User: The target is the FAD assembly factor SdhE, from Gammaproteobacteria: MSDDATLRRLQWRCRRGMKELDQLLCRFLEQRWADAEADERQHFESLLACEDDQLWRWFLGREAVTDPEHRAIVERILELA

The starting antibody Fv is: VH: QVQLVQSGAEVKKPGSSVKVSCKASGGIFSMLLISWVRQAPGQGLEWMGWIIIILGATNYAQKFQGRVIITADESSNTAYMELNSLKSEDTAVYYCAKAIRSVPSDEDGNFYARLAIWGQGTMVTVSS VL: DIVLTQTPLSLPVSLGDQASISCRSSQSLLASDGNSYLHWYLQKPGQSPKLLIYKASNRASGVPDRFSGSGSGTDFTLKISRVEAEDLGVYFCSQGGYNGIITFGAGTKLELK

Predicted structure:
């Protein structure tokens, strides 16, 4: 399976049409994805399946992240910001 | 990597004000949480307050409430700390720092953060 | 307000010694998520502080494994297994935002005998 095809798919999925959300998600791909372990990569892909409003509430800290896998990847993304 | 570069040293008279700048690069400025900490000569660290830039939300240490104003300008990627009614006791190095906060698993009301990246510091001397 | 008490305030060592620094909190720092939000910073002479240990026991990026943190609740310890010259400076413990505020211990100066 081509890493180029996977990366292009992920880059497309990171484009949500909202400046800060796009920047947060794309920054993870640019800076962390290549070095991330398989479980962290899966947590990121699971995060991309969430609705934009949900992601934004989590990144703003307006709503608790009860799923520990989502919480871990949200924290990593905010750490990279 | 986020980098924080602060404005240069200042000499001020008692009763005046100082505004220290903290320019951020290499990050997503609007998503930063910036804290301000000072250190008087030969003394320990003293937290002054923070700002969550995208929300414009601030919190100040009680000691500085009413004298400190923390702001941010997204157009220049710069945070500011203004300290008014200066006294000789305000002579210190002033630091800005990027805070990393925990993401809560439930609502407990606390705001947990660590100061991961620090600016180089700005010496402010208050003398008559 | 939380008071952090560091001991000792000055710690003279020889290079290669083990060093141990204590931080005691006036209130428990144990959060509902099971973490204790106690952090350690090192300030080398003439430099800004740098994050060393976070949440009691986690090393920050680039921090050598000779540094270790331990403790929970009110009693915390920072240990250096073999002191090197680059480790000299002032160590501060800090509680990380309980009630929306941050506080620091008074500092421990690690210095050569």
């Amino acid at each position: 399976m081509s890493d180029d095809a996977t990366l292009r798919r992920l880059q497309w999925r990171c484009r949500r049409g909202m400046k800060e959300l796009d920047q947060l998600l794309c920054r993870f791909l640019e800076q962390r994805w290549a070095d991330a372990e398989a479980d962290e990569r899966q947590h990121f892909e699971s995060l991309l399946a969430c609705e934009d409003d949900q992601l934004w509430r989590w990144f703003l800290g307006r709503e608790a992240v009860t799923d520990p896998e989502h919480r871990a990847i949200v924290e990593r993304i905010l750490e990279l910001a | 990597q986020v980098q924080l570069v602060q404005s240069g040293a200042e000499v001020k008279k008692p009763g005046s004000s100082v505004k220290v700048s903290c320019k951020a690069s290499g990050g997503i400025f609007s998503m930063l949480l910036i804290s301000w900490v000072r250190q008087a000569p030969g003394q320990g660290l003293e937290w002054m307050g923070w700002i969550i830039i995208i929300l414009g939300a601030t919190n100040y240490a009680q000691k500085f409430q009413g004298r400190v104003i923390i702001t941010a300008d997204e157009s220049s990627n710069t945070a500011y700390m203004e300290l008014n009614s200066l006294k000789s006791e305000d002579t210190a190095v002033y630091y800005c720092a990027k805070a990393i906060r925990s993401v809560p698993s439930d609502e407990d009301g606390n705001f947990y953060a660590r100061l991961a990246i620090w600016g180089q510091g700005t010496m402010v001397t208050v003398s008559s | 307000d939380i008071v952090l008490t560091q001991t000792p305030l000055s710690l003279p060592v020889s290079l290669g010694d083990q060093a141990s620094i204590s931080c005691r909190s006036s209130q428990s720092l144990l959060a509902s998520d099971g973490n204790s939000y106690l952090h350690w910073y090192l300030q080398k002479p003439g430099q800004s502080p740098k994050l060393l240990i976070y949440k009691a026991s986690n090393r920050a990026s680039g921090v050598p494994d000779r540094f270790s943190g331990s403790g929970s609740g009110t009693d915390f310890t920072l240990k250096i297994s073999r002191v090197e010259a680059e480790d000299l400076g002032v160590y501060f413990c800090s509680q990380g935002g309980y009630n929306g505020i941050i506080t620091f211990g008074a500092g421990t100066k690690l210095e050569l005998k």

How does it sit?

Reply: Every structure and outcome here is a model prediction, so experiments might show something different. Numbering runs sequentially along each chain.

The heavy chain makes the contacts. From CDR-H1 and CDR-H2, I28, M31 and I54 cover a patch formed by target E20, Q23, L24, R27, W56 and A81. In CDR-H3, V103 rests against target V65, R71, V74 and E75, while K98, I100 and R114 converge on target E79.

User: The first round combines heavy G26A, I28V and R101L. G26 hydrogen-bonds through its backbone to target R27, I28 lies against Q23, L24, R27 and A81, and R101 bonds to the F59 backbone. Is predicted binding weaker?

Reply: Yes, much weaker. The bonds to target R27 and F59 disappear, and the shorter V28 no longer reaches R27. Any of these losses could contribute.

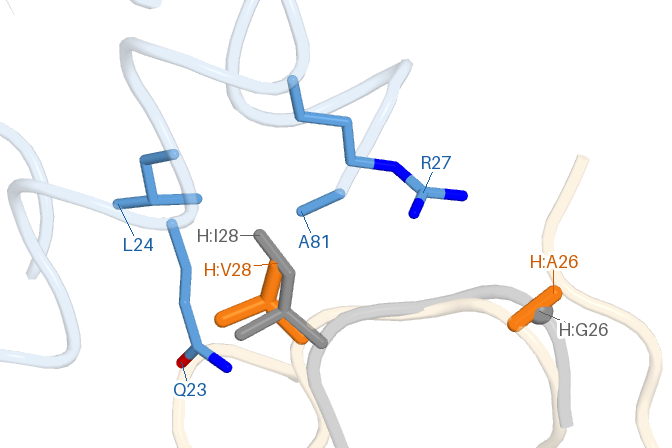
Heavy I28V and G26A near target Q23, L24, R27 and A81, with old side chains gray, new ones orange and target residues blue. These views use one predicted model apiece and draw its polar contacts as dashes; only those that persist from model to model count as bonds in the text.

User: Heavy I100 leans on target E79. Would you expect I100S to help engagement?

Reply: No, it should hinder it. Serine gains a hydrogen bond to E79, but that probably cannot repay the lost nonpolar packing.

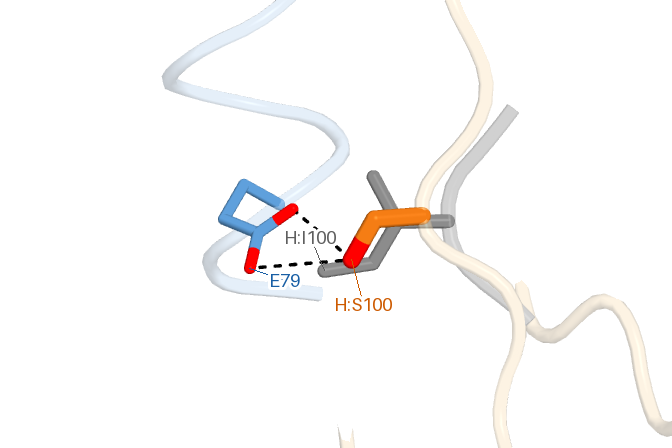
Heavy I100S beside target E79.

User: Heavy L32 grazes target A81, and heavy K98 bonds to the E79 backbone. Do L32E and K98H make a better predicted binder?

Reply: No, a far worse one, with no reliable pose. Histidine may fall short of the backbone that lysine reaches, or glutamate may be unwelcome near the target's acidic C-terminal end.

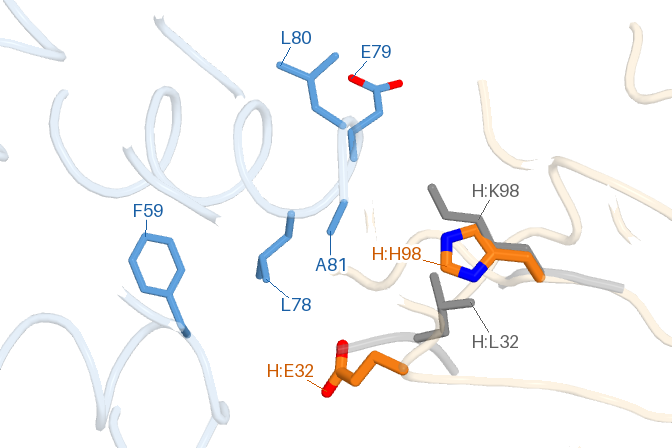
Heavy K98H and L32E overlaid on the parent's pose, near target F59 and L78 to A81.

User: Heavy R114 forms a salt bridge with target E79. With R114Y, would the modelled complex be more or less stable?

Reply: About equally stable, so the parent stays. Y114 finds no lasting contact. Elsewhere, heavy S30 gains a bond to target E20 and heavy S105 leaves R71. The salt bridge seems dispensable in this setting.

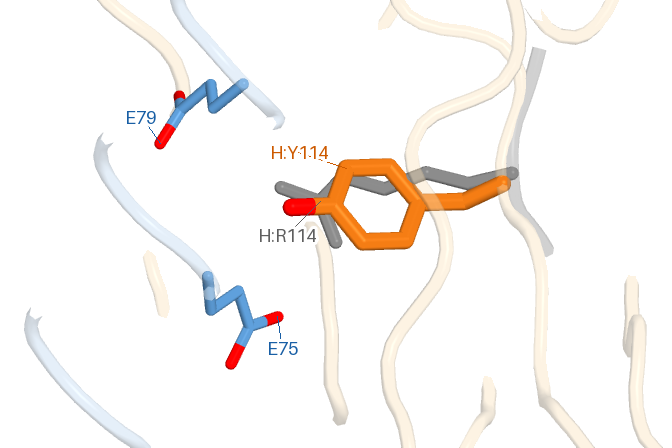
Heavy R114Y near target E75 and E79.

User: Now take heavy I28V, L32F and V103A. I28 and L32 both touch target A81, the latter only lightly, and V103 covers V65, R71, V74 and E75. Is computed binding weaker?

Reply: Yes, by a wide margin, and the pose is uncertain. Trimming two well-packed side chains could be responsible, as could the larger ring at 32.

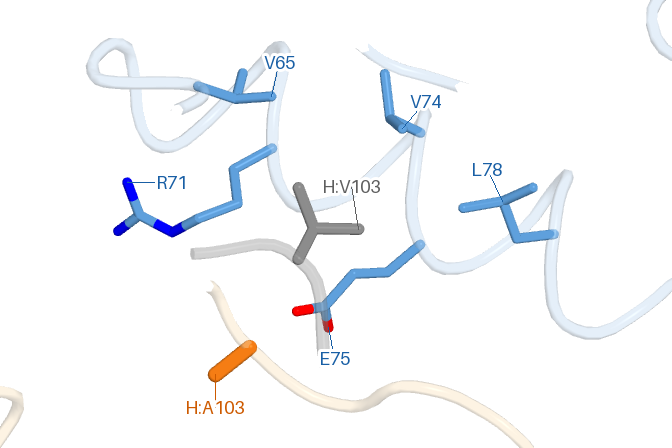
Heavy V103A overlaid on the parent's pose, among target V65, R71, V74, E75 and L78.

User: Would you expect heavy L32I with V103A, replacing the same leucine and valine, to help?

Reply: No, it should hinder engagement badly, again without a dependable pose. Alanine would cover less of the surface around target V65 and V74, but position 32 changes in both rounds, so V103A cannot take sole blame.

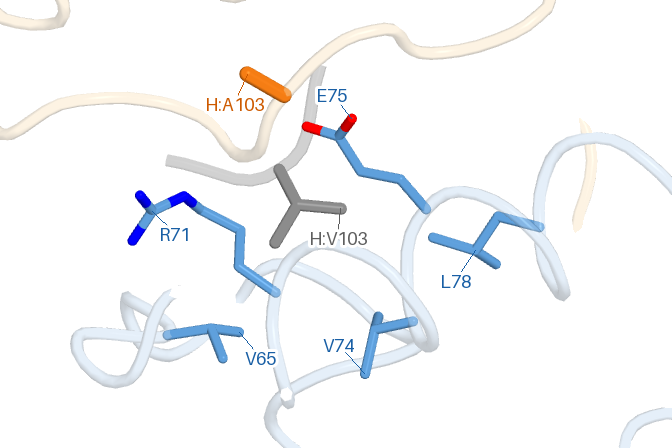
Heavy V103A placed on the parent's pose, near target V65, R71, V74, E75 and L78.

User: Heavy G26 bonds to target R27, S30 brushes E20, and K98 holds the E79 backbone. Do G26W, S30Y and K98N improve the prediction?

Reply: No, it is far worse, and no pose can be trusted. Two large rings may crowd CDR-H1, while asparagine lacks lysine's reach and charge.

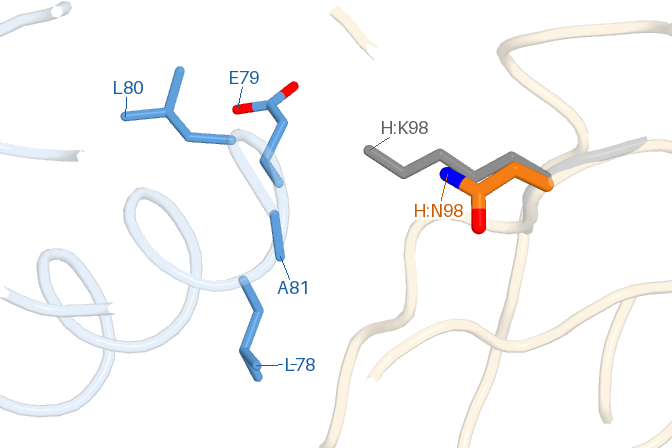
Heavy K98N overlaid on the parent's pose, near target L78 to A81.

User: Heavy G27 just skims target R27 and A81. Would G27Y make the modelled complex more or less stable?

Reply: Much less stable, with no clear placement. This mutation comes alone, so the position matters despite its faint contacts. The loop probably needs glycine's small size or backbone freedom.

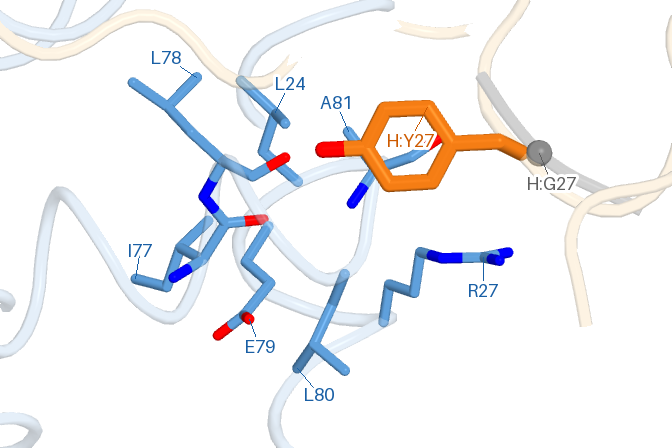
Heavy G27Y overlaid on the parent's pose, near target L24, R27 and I77 to A81.

User: Heavy I54 sits against target E20 and W56, R101 bonds to F59, and V103 lies by V65 and V74. Do I54K, R101D and V103Y weaken predicted binding?

Reply: Yes, greatly, leaving the pose in doubt. Plausible costs include a charge against target W56, a reversed charge near an acidic surface, and a ring too large for valine's space.

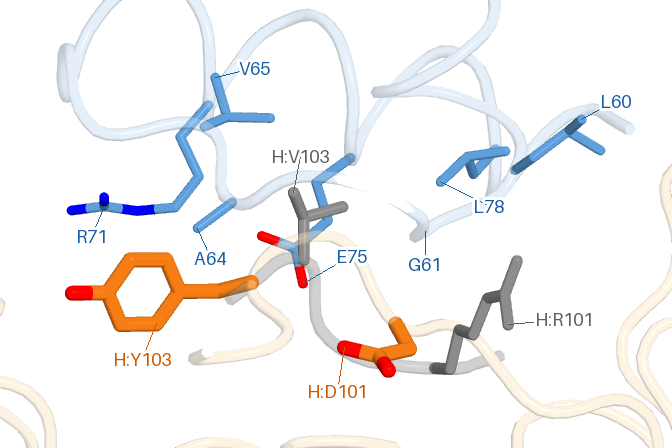
Heavy V103Y and R101D near target L60, G61, A64, V65, R71, E75 and L78.

User: Heavy P104 touches target A64 and pairs backbones with V65. Would you expect P104W, together with R101F at the F59 contact, to help?

Reply: No, the pair should hinder engagement. Both rings only graze the target, both hydrogen bonds go, and heavy S105 leaves R71. The added bulk apparently buys little packing.

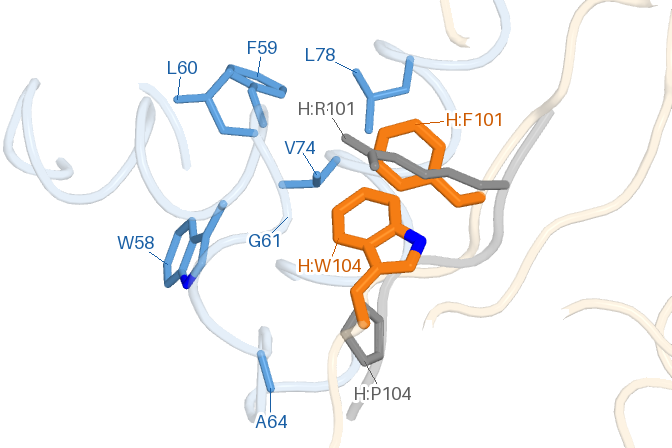
Heavy R101F and P104W near target W58 to G61, A64, V74 and L78.

User: Heavy I28 nestles among target Q23, L24, R27 and A81, while heavy L55 brushes L60 and R62. Do I28W and L55Q give a better predicted binder?

Reply: No, a much worse one, with no convincing pose. Tryptophan may overfill the space at 28, though the polar glutamine could also contribute.

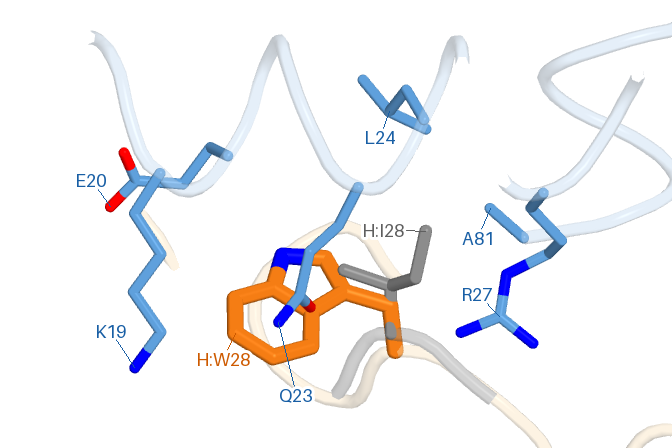
Heavy I28W near target K19, E20, Q23, L24, R27 and A81.

User: Heavy R101 bonds to the target's F59 backbone. With R101Y alone, is the computed complex more or less stable?

Reply: About equally stable, and the parent is kept. Tyrosine preserves that bond and rests on target L78, while heavy V103 shifts toward G61 and A64. Tyrosine's hydroxyl can donate a hydrogen bond, unlike the leucine and phenylalanine side chains tried here, which may explain its tolerance.

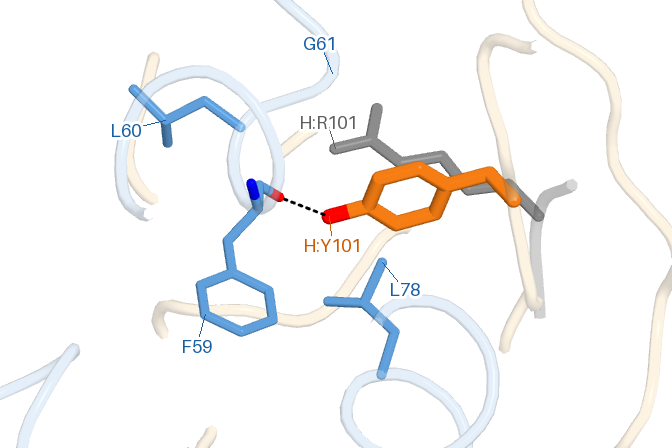
Heavy R101Y near target F59, L60, G61 and L78.

User: Heavy S102 makes only slight contact with target E75. Does S102I weaken predicted binding?

Reply: No, it strengthens it, and this becomes the parent. I102 takes up the surface of target V65, R71, V74 and E75, and heavy V103 moves over to G61 and A64. Heavy K98 adds a bond to the L78 backbone, although R101 loses F59. Two hydrophobic side chains now share the work, the likely source of the gain.

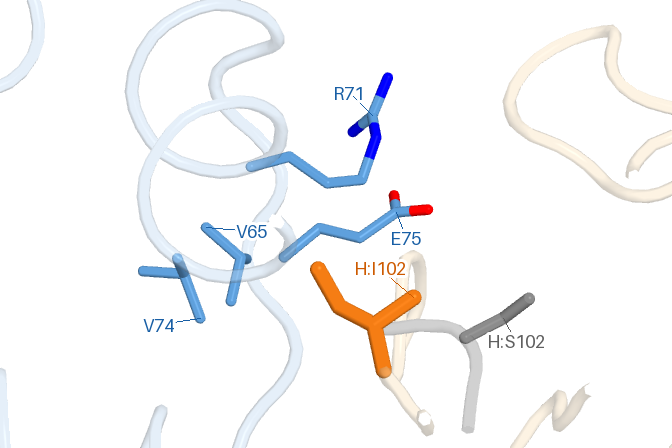
Heavy S102I against target V65, R71, V74 and E75.

User: In this parent, heavy P104 rests on target R71 and heavy G56 has no persistent contact. Would you expect G56D and P104I to help?

Reply: Yes, they should help, and both carry forward. I104 still rests on R71 and D56 stays clear of the target, so the contacts do not explain the gain or show which mutation supplies it.

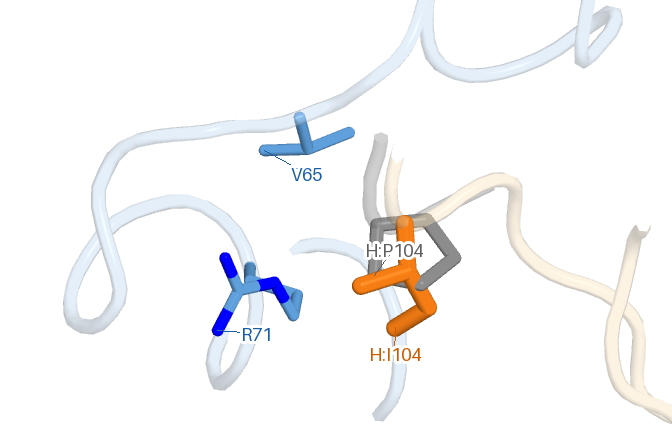
Heavy P104I near target V65 and R71.

User: Heavy R114 now forms its salt bridge with target E75. Does R114Y make this parent a better predicted binder?

Reply: No, a worse one. Tyrosine hydrogen-bonds to target E75 and E79, but the charge pairing goes and heavy I102 loses V65 and R71. Since the same mutation is neutral in the starting design, its effect seems to depend on the surrounding loop.

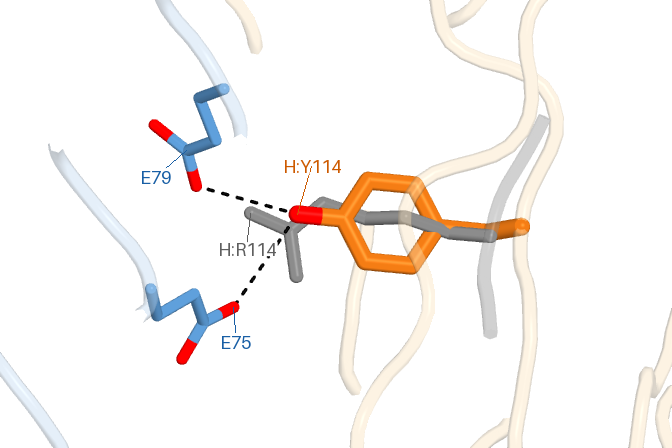
Heavy R114Y beside target E75 and E79.

User: Heavy G27 still skims target R27 and A81, and heavy K98 bonds to the L78 and E79 backbones. With G27K and K98N, is the modelled complex more or less stable?

Reply: Far less stable, with no settled pose. Lysine at 27 would add bulk and a like charge near target R27, and asparagine may miss both backbone bonds.

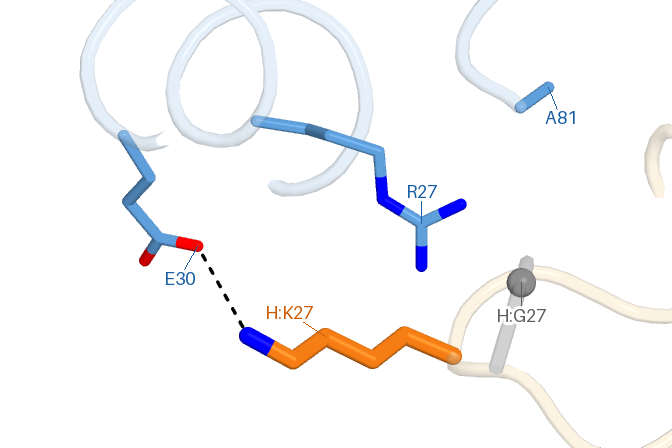
Heavy G27K near target R27, E30 and A81.

User: Heavy N110 and A116 have no lasting target contacts, and R114 pairs with target E75. Do N110Q, R114Y and A116Q weaken predicted binding?

Reply: No, they strengthen it, and all three enter the parent. Y114 bonds to target E75 and E79 and lies against E75. Q116 rests on E79 and bonds to its backbone, while Q110 stays clear. Heavy I100 also gains target L78, though I102 loses V65. Because R114Y alone hurts the same parent, one or both glutamines appear to make the difference, with Q116 the likelier given its contacts.

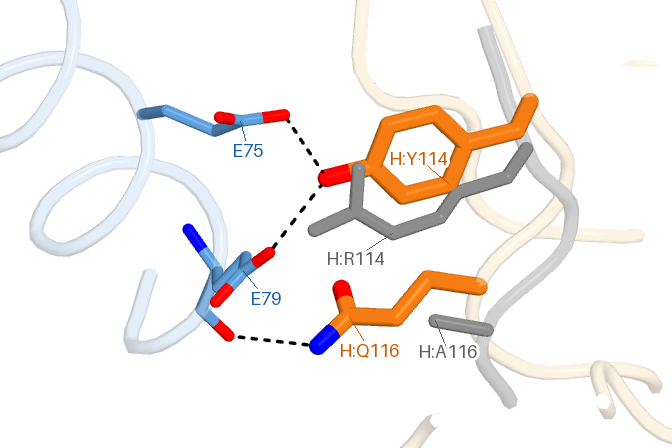
Heavy R114Y and A116Q near target E75 and E79.

User: Heavy I102 lies against target R71 and E75, and Q116 holds E79. Would you expect I102Y and Q116K to help?

Reply: No, they should hinder engagement severely. K116 gains a salt bridge with target E79 but gives up the backbone bond, and Y102 keeps only E75. Heavy I100, V103 and I104 also lose contacts, suggesting that one or both mutations displace the loop.

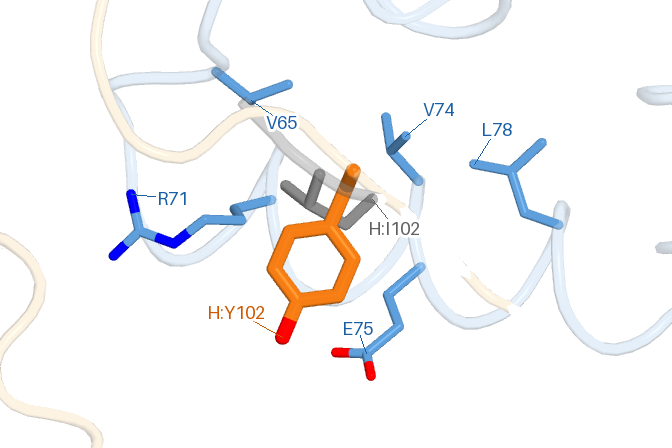
Heavy I102Y among target V65, R71, V74, E75 and L78.

User: Which design is best overall?

Reply: It carries heavy G56D, S102I, P104I, N110Q, R114Y and A116Q, and is predicted to bind far better than the start, with a confidently modelled interface: VH: QVQLVQSGAEVKKPGSSVKVSCKASGGIFSMLLISWVRQAPGQGLEWMGWIIIILDATNYAQKFQGRVIITADESSNTAYMELNSLKSEDTAVYYCAKAIRIVISDEDGQFYAYLQIWGQGTMVTVSS VL: DIVLTQTPLSLPVSLGDQASISCRSSQSLLASDGNSYLHWYLQKPGQSPKLLIYKASNRASGVPDRFSGSGSGTDFTLKISRVEAEDLGVYFCSQGGYNGIITFGAGTKLELK

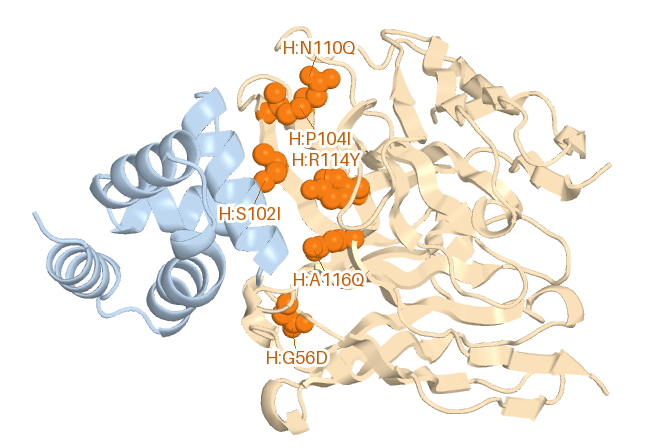
The whole final complex, with the target pale blue, the binder pale orange and side chains that differ from the start as orange spheres.

User: What does this target want from a binder?

Reply: The predictions favor medium-sized hydrophobic side chains on two patches. Heavy I28, M31 and I54 cover the area around target L24 and W56. Heavy I100, I102 and I104 follow the helix from target R71 to E79, with V103 on the neighboring loop. Single mutations support isoleucine over serine at both 100 and 102.

Polar partners complete the modelled interface. Heavy K98 and Q116 bond to the backbone around target E79, Y114 to E75 and E79, and Y112 to E75. Without mutation, light D33 and Y37 now engage target R71, and light K55 pairs with E75. At heavy 101, a long hydrogen-bond donor seems suitable.

The predictions argue for keeping heavy G27 and, less directly, G26, L32 and K98. They discourage large rings at heavy 28 and 102 to 104, and shrinking I28 or V103, although that evidence comes from combined mutations. They also caution against trading close packing for an extra hydrogen bond or salt bridge.